# Swapping residues in a minibinder against a carrier domain protein

The target is a carrier domain-containing protein from Streptosporangiaceae.

Target sequence: MTTTTTSGLRMRLAELASAASEQEVGVDEILAAPDSLSALGVTSLALLRLLDAVESEFQVYVDLEENPSLMDNIDDLAAYITESSPEPV

Starting binder: SPEIAAKLALKREVLSELEEIRKVSSPEEIRRRAAALEERLRRSPLKRTAAILIRFVRRFVREKLN

Predicted complex (target, then binder):
Amino acid sequence: MTTTTTSGLRMRLAELASAASEQEVGVDEILAAPDSLSALGVTSLALLRLLDAVESEFQVYVDLEENPSLMDNIDDLAAYITESSPEPV
Amino acid sequence: SPEIAAKLALKREVLSELEEIRKVSSPEEIRRRAAALEERLRRSPLKRTAAILIRFVRRFVREKLN
Repeated sequence: MTTTTTSGLRMRLAELASAASEQEVGVDEILAAPDSLSALGVTSLALLRLLDAVESEFQVYVDLEENPSLMDNIDDLAAYITESSPEPV
Repeated sequence: SPEIAAKLALKREVLSELEEIRKVSSPEEIRRRAAALEERLRRSPLKRTAAILIRFVRRFVREKLN
């Protein structure tokens, strides 16, 4: 069992987003400019992959109709996960 | 929750089909498969989830063909 901190969560999300992009966008690029994954070139397919990975790993459900830009900004996504997590740290 | 499970299943169905469409090079076939996917989504009882996924399918097509 791994305790997730705010900085650790940002790192994990950057890793997931990079993997979802098939490493076309690097972890360091994402951490340096977290405001918009789309602006870094993360495609719609990669964003959907990221959403699926987040829901699986963190046991949360993200309804994009209610949170339209959530997955495009990893800091907003981290805040959402922290508030929604069944095991808050 | 059965509702959340159904929403996740629908999203995963779309993801799987887009992964297959990504392998297609013919613009006509890409458009045809994407239109069929949108039609299936329009008929889903999960109206909010389907609407979101249709937007993803349309964005995917724009990215793929532009």

All structures and outcomes here come from computer prediction, not from laboratory measurement.

## Trial 1

Problem: On binder helix 1, Leu18 grazes target Leu45 and Leu48, while Glu19 rests on target Leu45 and forms a salt bridge with Arg49. What does Leu18Val+Glu19Arg do?

Solution: It brings a large predicted loss. Val18 packs against target Leu45, but Arg19 puts a positive charge beside target Arg49. Repulsion is a plausible cause, though neither swap is tested alone. The starting binder remains the parent sequence.

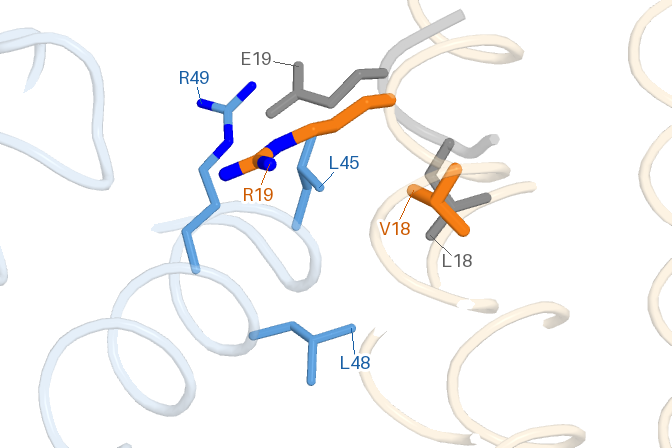
Leu18Val+Glu19Arg near target Leu45, Leu48 and Arg49, with old side chains gray, new ones orange and target residues blue. Throughout, dashed lines are the polar contacts of just the one model drawn; the text counts only contacts that most of the models share.

## Trial 2

Problem: Binder Lys7, on helix 1, lies against target Tyr61. How does Lys7Val fare?

Solution: The swap is predicted to be tolerated, and the parent sequence stays. Valine still touches target Tyr61, suggesting that a short hydrophobic side chain can stand in for lysine's hydrocarbon stem.

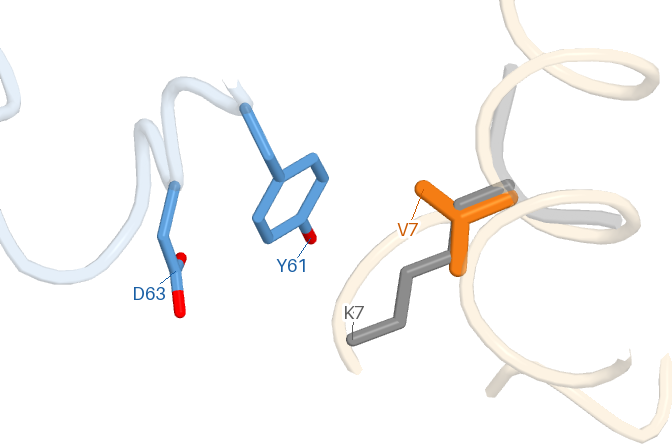
Lys7Val with target Tyr61 and Asp63.

## Trial 3

Problem: Ile4, near the start of binder helix 1, also contacts target Tyr61. What follows from Ile4Val?

Solution: The prediction is essentially unchanged, so the swap is not kept. Valine is one carbon smaller yet still reaches the target ring, which probably explains the tolerance.

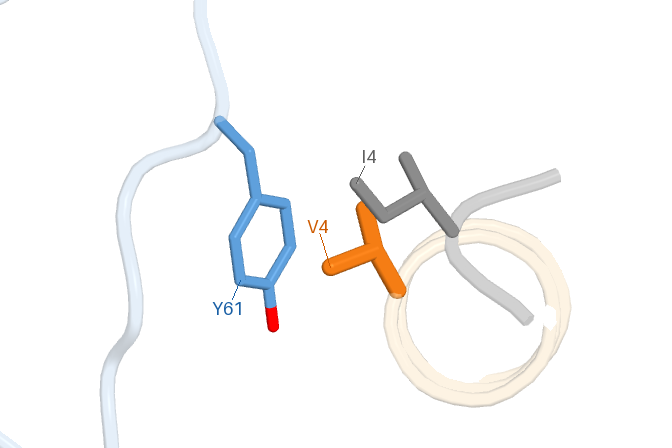
Ile4Val beside target Tyr61.

## Trial 4

Problem: On binder helix 1, Lys11 lies across target Leu48 and Leu51 and pairs with Glu55. Binder Arg12 pairs with target Asp52 and hydrogen-bonds to Ser56. What is the effect of Lys11Pro+Arg12Met?

Solution: The pair is predicted to be severely damaging and is discarded. The binder cannot be placed reliably, so its new contacts are unknown. Two charges facing acidic target residues are gone, and proline tends to disrupt helices; either could contribute.

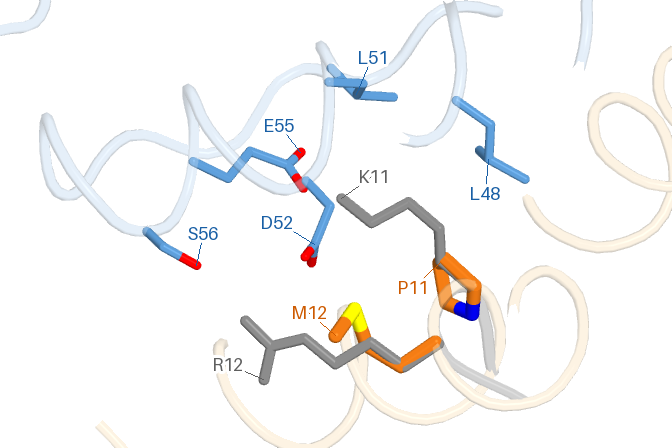
Lys11Pro+Arg12Met laid onto the parent sequence's pose, with target Leu48, Leu51, Asp52, Glu55 and Ser56.

## Trial 5

Problem: Binder Ile4 touches target Tyr61, and binder Lys11 meets target Leu48, Leu51 and Glu55. How does Ile4Val+Lys11Trp compare with the parent sequence?

Solution: A large predicted loss rules it out, and no trustworthy arrangement of the complex emerges. Since Ile4Val alone is tolerated, suspicion falls on tryptophan, which cannot form a salt bridge and may be too bulky here.

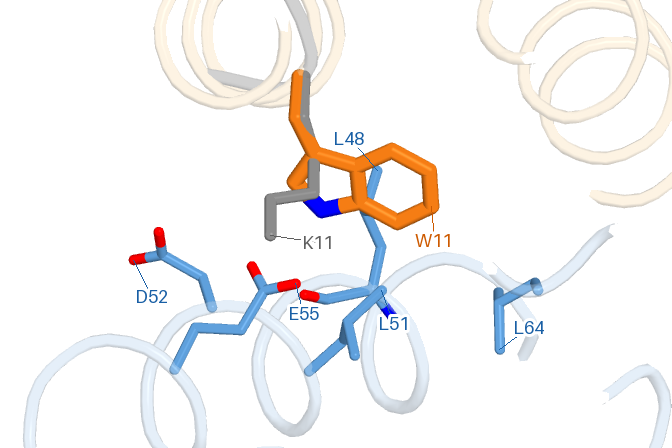
Lys11Trp laid onto the parent sequence's pose, among target Leu48, Leu51, Asp52, Glu55 and Leu64.

## Trial 6

Problem: Glu63, on binder helix 3, touches target Thr43 and Ser44 and hydrogen-bonds to that serine's side chain and backbone. What happens with Glu63Pro?

Solution: It is predicted to be tolerated, but is not adopted. Pro63 makes no lasting target contact, while the backbone of binder Phe56 gains a hydrogen bond to target Ser44. That bond may compensate, and proline may disturb little so near the chain's end.

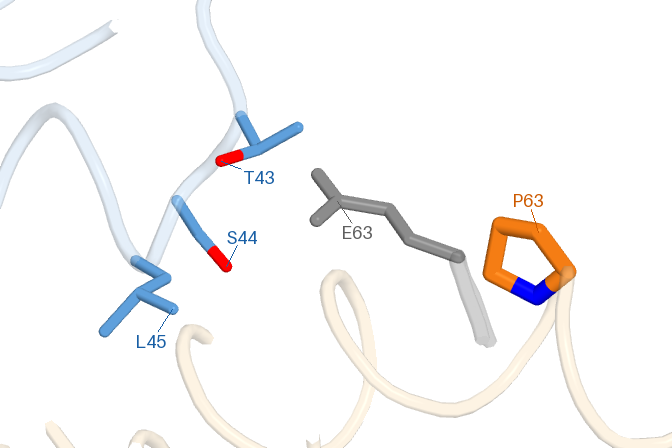
Glu63Pro with target Thr43, Ser44 and Leu45.

## Trial 7

Problem: Ile52, on binder helix 3, sits against target Leu64 and Glu65. What does Ile52Lys change?

Solution: There is no clear predicted gain or loss, and the parent sequence stands. Lysine keeps both contacts and adds a salt bridge to target Asp63. The cost of pulling the charges away from water may offset their attraction.

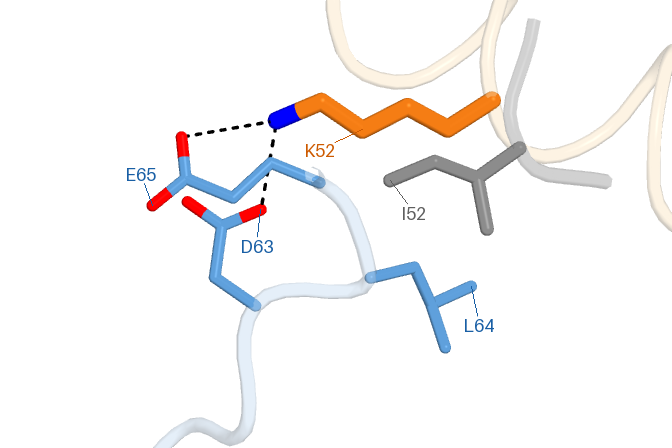
Ile52Lys near target Asp63, Leu64 and Glu65.

## Trial 8

Problem: Leu8, on binder helix 1, contacts target Glu55 and Tyr61. Arg48, on binder helix 3, brushes target Glu65. How does Leu8Trp+Arg48Glu fare?

Solution: The combination is predicted to be tolerated and is not carried forward. Trp8 only skims target Asp52, Glu55 and Tyr61, and Glu48 lies against target Glu65 despite their like charges. A new salt bridge from binder Lys7 to that glutamate may balance the repulsion.

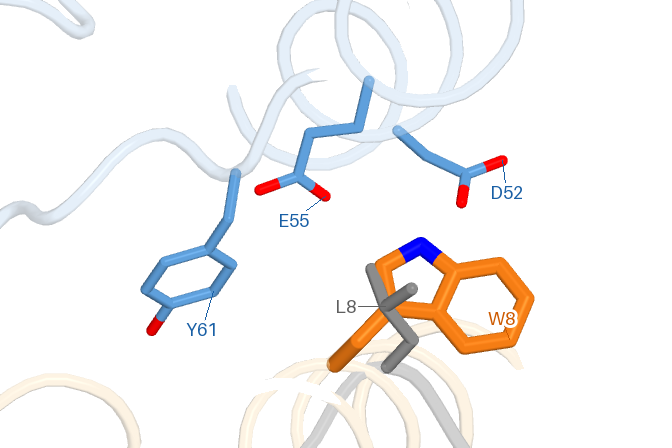
Leu8Trp with target Asp52, Glu55 and Tyr61.

## Trial 9

Problem: Binder Leu8 rests on target Glu55 and Tyr61, while Arg55, on binder helix 3, just reaches target Glu65. What follows from Leu8Ile+Arg55Gly?

Solution: A large predicted gain makes this the new parent sequence. Ile8 keeps only the contact with target Tyr61, and Gly55 has no stable partner. Binder Arg48, Phe56 and Arg59 gain hydrogen bonds to target Glu65, Ser44 and Val42, respectively, while binder Phe60 and Glu63 each lose one to Ser44. Helix 3 may settle more favorably, but the contacts do not reveal which swap is responsible.

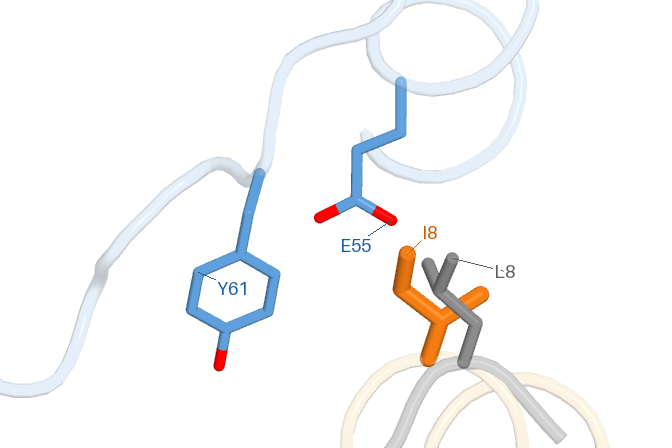
Leu8Ile beside target Glu55 and Tyr61.

## Trial 10

Problem: Arg22, on binder helix 1, pairs with target Glu22, touches Leu45 and sits near Arg49. Binder Glu63 contacts target Thr43 and Ser44. What does Arg22Tyr+Glu63Leu do?

Solution: These swaps are predicted to be strongly damaging and are dropped. Tyr22 hydrogen-bonds to target Glu22 and still touches Leu45, but Leu63 has no steady contact. Binder Arg59 loses its hydrogen bonds to target Ser38 and Val42, and binder Arg48 loses a salt bridge to target Glu66. This wider loosening may explain the loss, since removing Glu63 alone is tolerated in trial 6.

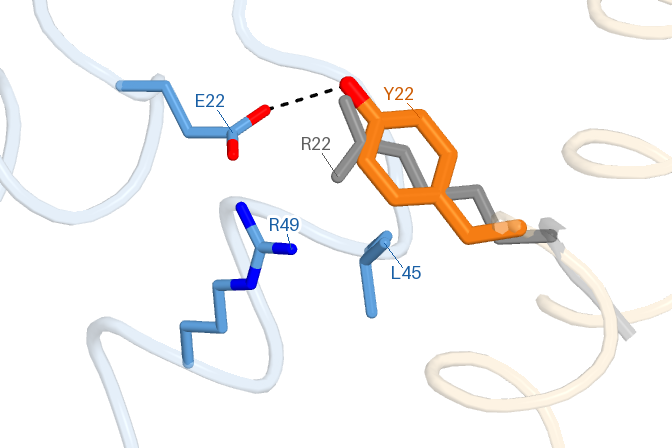
Arg22Tyr with target Glu22, Leu45 and Arg49.

## Trial 11

Problem: Binder Lys11 now touches target Leu48 and forms a salt bridge with Glu55. What is the effect of Lys11Arg?

Solution: The swap is predicted to be advantageous and joins the parent sequence. Arg11 pairs with both Asp52 and Glu55 of the target and lies against its Leu51 and Leu64. Arginine's broad charged tip probably spans the two acids while its stem covers hydrophobic surface. Binder Lys7 and Arg48 also gain salt bridges, to target Asp63 and Glu65 respectively.

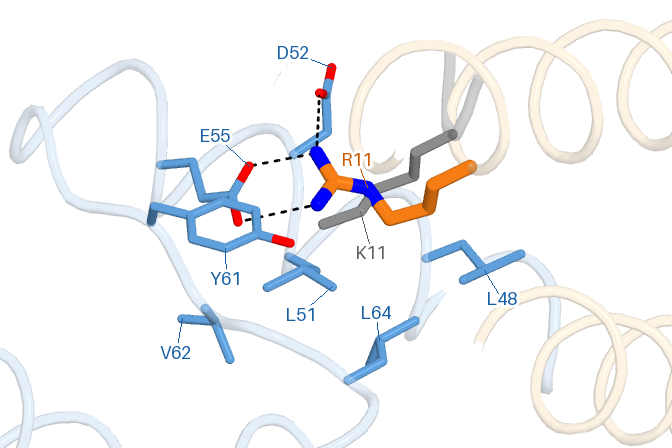
Lys11Arg among target Leu48, Leu51, Asp52, Glu55 and Leu64.

## Trial 12

Problem: Binder Arg22 touches target Leu45 and lies near two opposite target charges, Glu22 and Arg49. What happens with Arg22Asp?

Solution: The charge reversal is predicted to be tolerated, leaving the parent sequence as it is. Asp22 keeps the contact with target Leu45 but faces a like charge in target Glu22. Either charge meets one repelling neighbor here, which may be why neither is preferred.

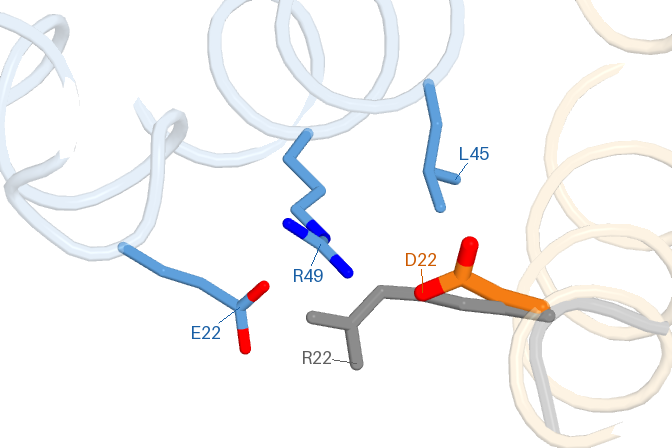
Arg22Asp near target Glu22, Leu45 and Arg49.

## Trial 13

Problem: Binder Arg11 bridges target Asp52 and Glu55 and touches Leu51 and Leu64. Thr49, on binder helix 3, hydrogen-bonds to target Glu65. How does Arg11Lys+Thr49Leu fare?

Solution: The result is a predicted loss, so neither swap is kept. Lys11 touches target Leu51 and Tyr61 and pairs with Glu55, but not Asp52. Leu49 meets target Glu65 without hydrogen bonding. Undoing trial 11 likely contributes, while the share due to Thr49Leu is unclear.

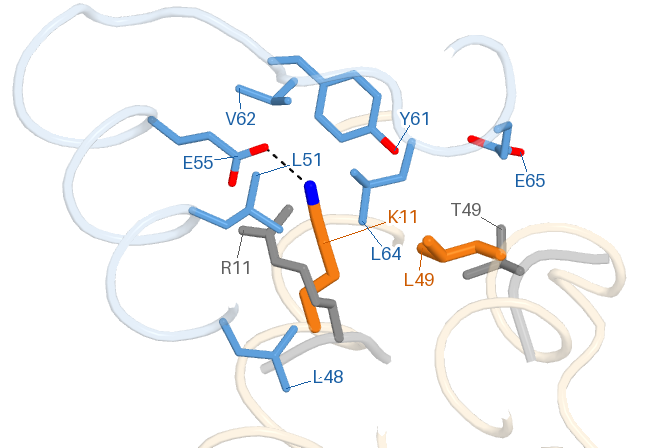
Arg11Lys+Thr49Leu with target Leu51, Glu55, Tyr61, Leu64 and Glu65.

## Trial 14

Problem: Binder Arg11 pairs with target Asp52 and Glu55, and Phe56, on binder helix 3, nestles against target Ser44, Leu48 and Met71. What does Arg11Leu+Phe56Gln do?

Solution: It is predicted to be damaging, and the parent sequence stays. Leu11 contacts target Leu48 and Leu51 but forms no salt bridges. Gln56 hydrogen-bonds to target Ser44 and still reaches Leu48 and Met71. The missing charge, a polar group replacing the ring on hydrophobic surface, or both could be responsible.

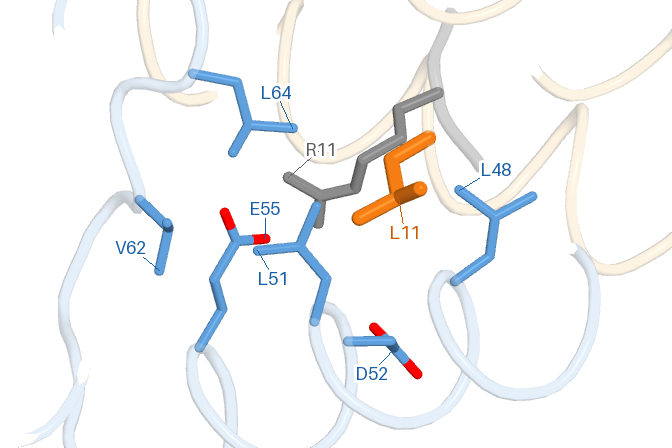
Arg11Leu among target Leu48, Leu51, Asp52, Glu55 and Leu64.

## Trial 15

Problem: Binder Glu19 rests on target Leu45 and pairs with Arg49. What follows from Glu19Ser?

Solution: The predicted effect is neutral, and the swap is not retained. Ser19 only grazes those two target residues, so the salt bridge appears dispensable. The loss in trial 1 thus more likely reflects the added positive charge or Leu18Val.

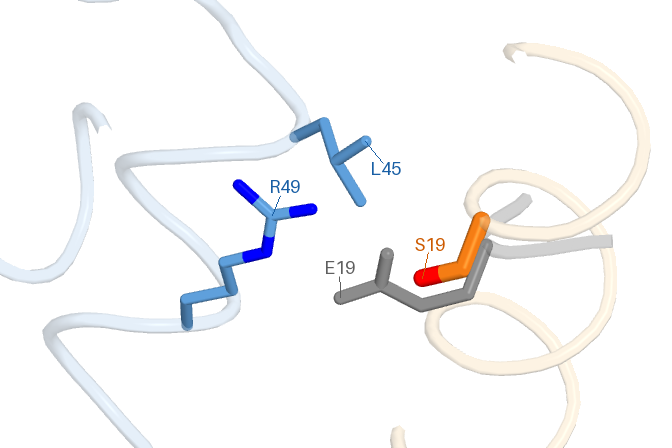
Glu19Ser beside target Leu45 and Arg49.

## Trial 16

Problem: Leu15, on binder helix 1, lies against target Arg49 and Asp52. Phe60, on binder helix 3, covers target Leu45. How does Leu15Phe+Phe60Ala compare?

Solution: It gives a predicted loss and is set aside. Phe15 contacts target Leu45 and Arg49, while Ala60 merely brushes target Ser44. Binder Phe56 also lets go of that serine, and binder Arg59 loses its bond to target Ser38. The new ring may fail to replace the one removed, though the swaps cannot be judged separately.

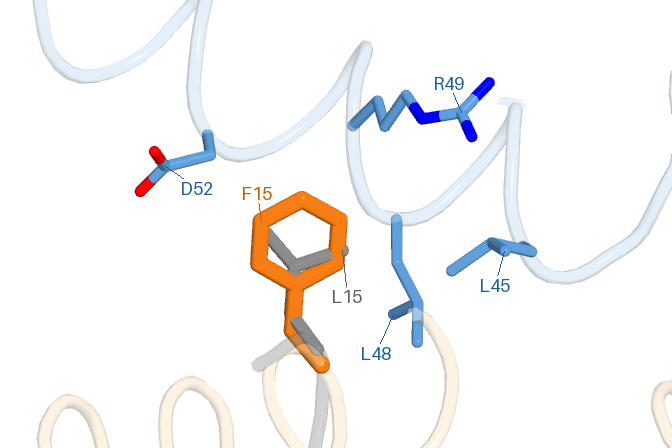
Leu15Phe with target Leu45, Leu48, Arg49 and Asp52.

## The resulting design

The best design comes from trial 11 and carries Leu8Ile+Lys11Arg+Arg55Gly. It shows a large predicted gain over the start, with a confidently modelled interface.

Final binder: SPEIAAKIALRREVLSELEEIRKVSSPEEIRRRAAALEERLRRSPLKRTAAILIGFVRRFVREKLN

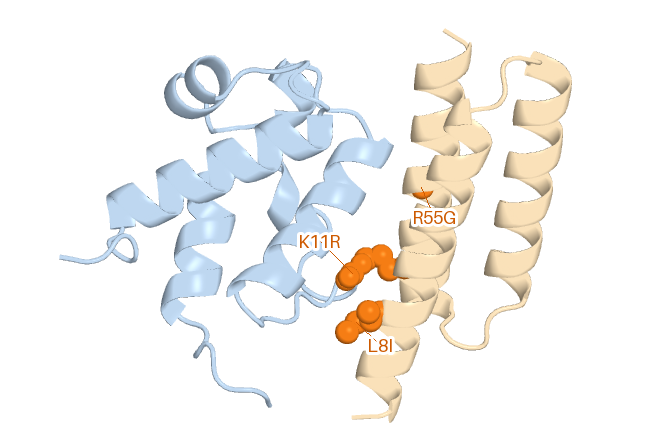
The whole final complex, with the target pale blue, the binder pale orange and side chains that differ from the start as orange spheres.

## What this target wants from a binder

On binder helix 1, the predictions favor arginine at position 11, reaching target Asp52 and Glu55 while lying against Leu51 and Leu64. Binder Arg12 and Leu15 adjoin this patch, and modest hydrophobic side chains at binder positions 4 and 8 suit target Tyr61. Binder Ile8 and Gly55 are favored as a pair.

On binder helix 3, the favored design keeps aromatic rings at positions 56 and 60 against target Leu45, Leu48 and Met71. Polar binder residues flank them: Arg48 and Thr49 hold target Glu65, and Arg59 bonds to target Ser38 and Val42. None of these binder residues is tested alone.

Binder positions 4, 7, 19, 22, 52 and 63 each tolerate a single swap, so gaining or losing a salt bridge need not change predicted binding. The predictions argue against uncharged residues at binder position 11, a positive charge at 19 and removing the rings at 56 or 60, although each warning rests on paired swaps.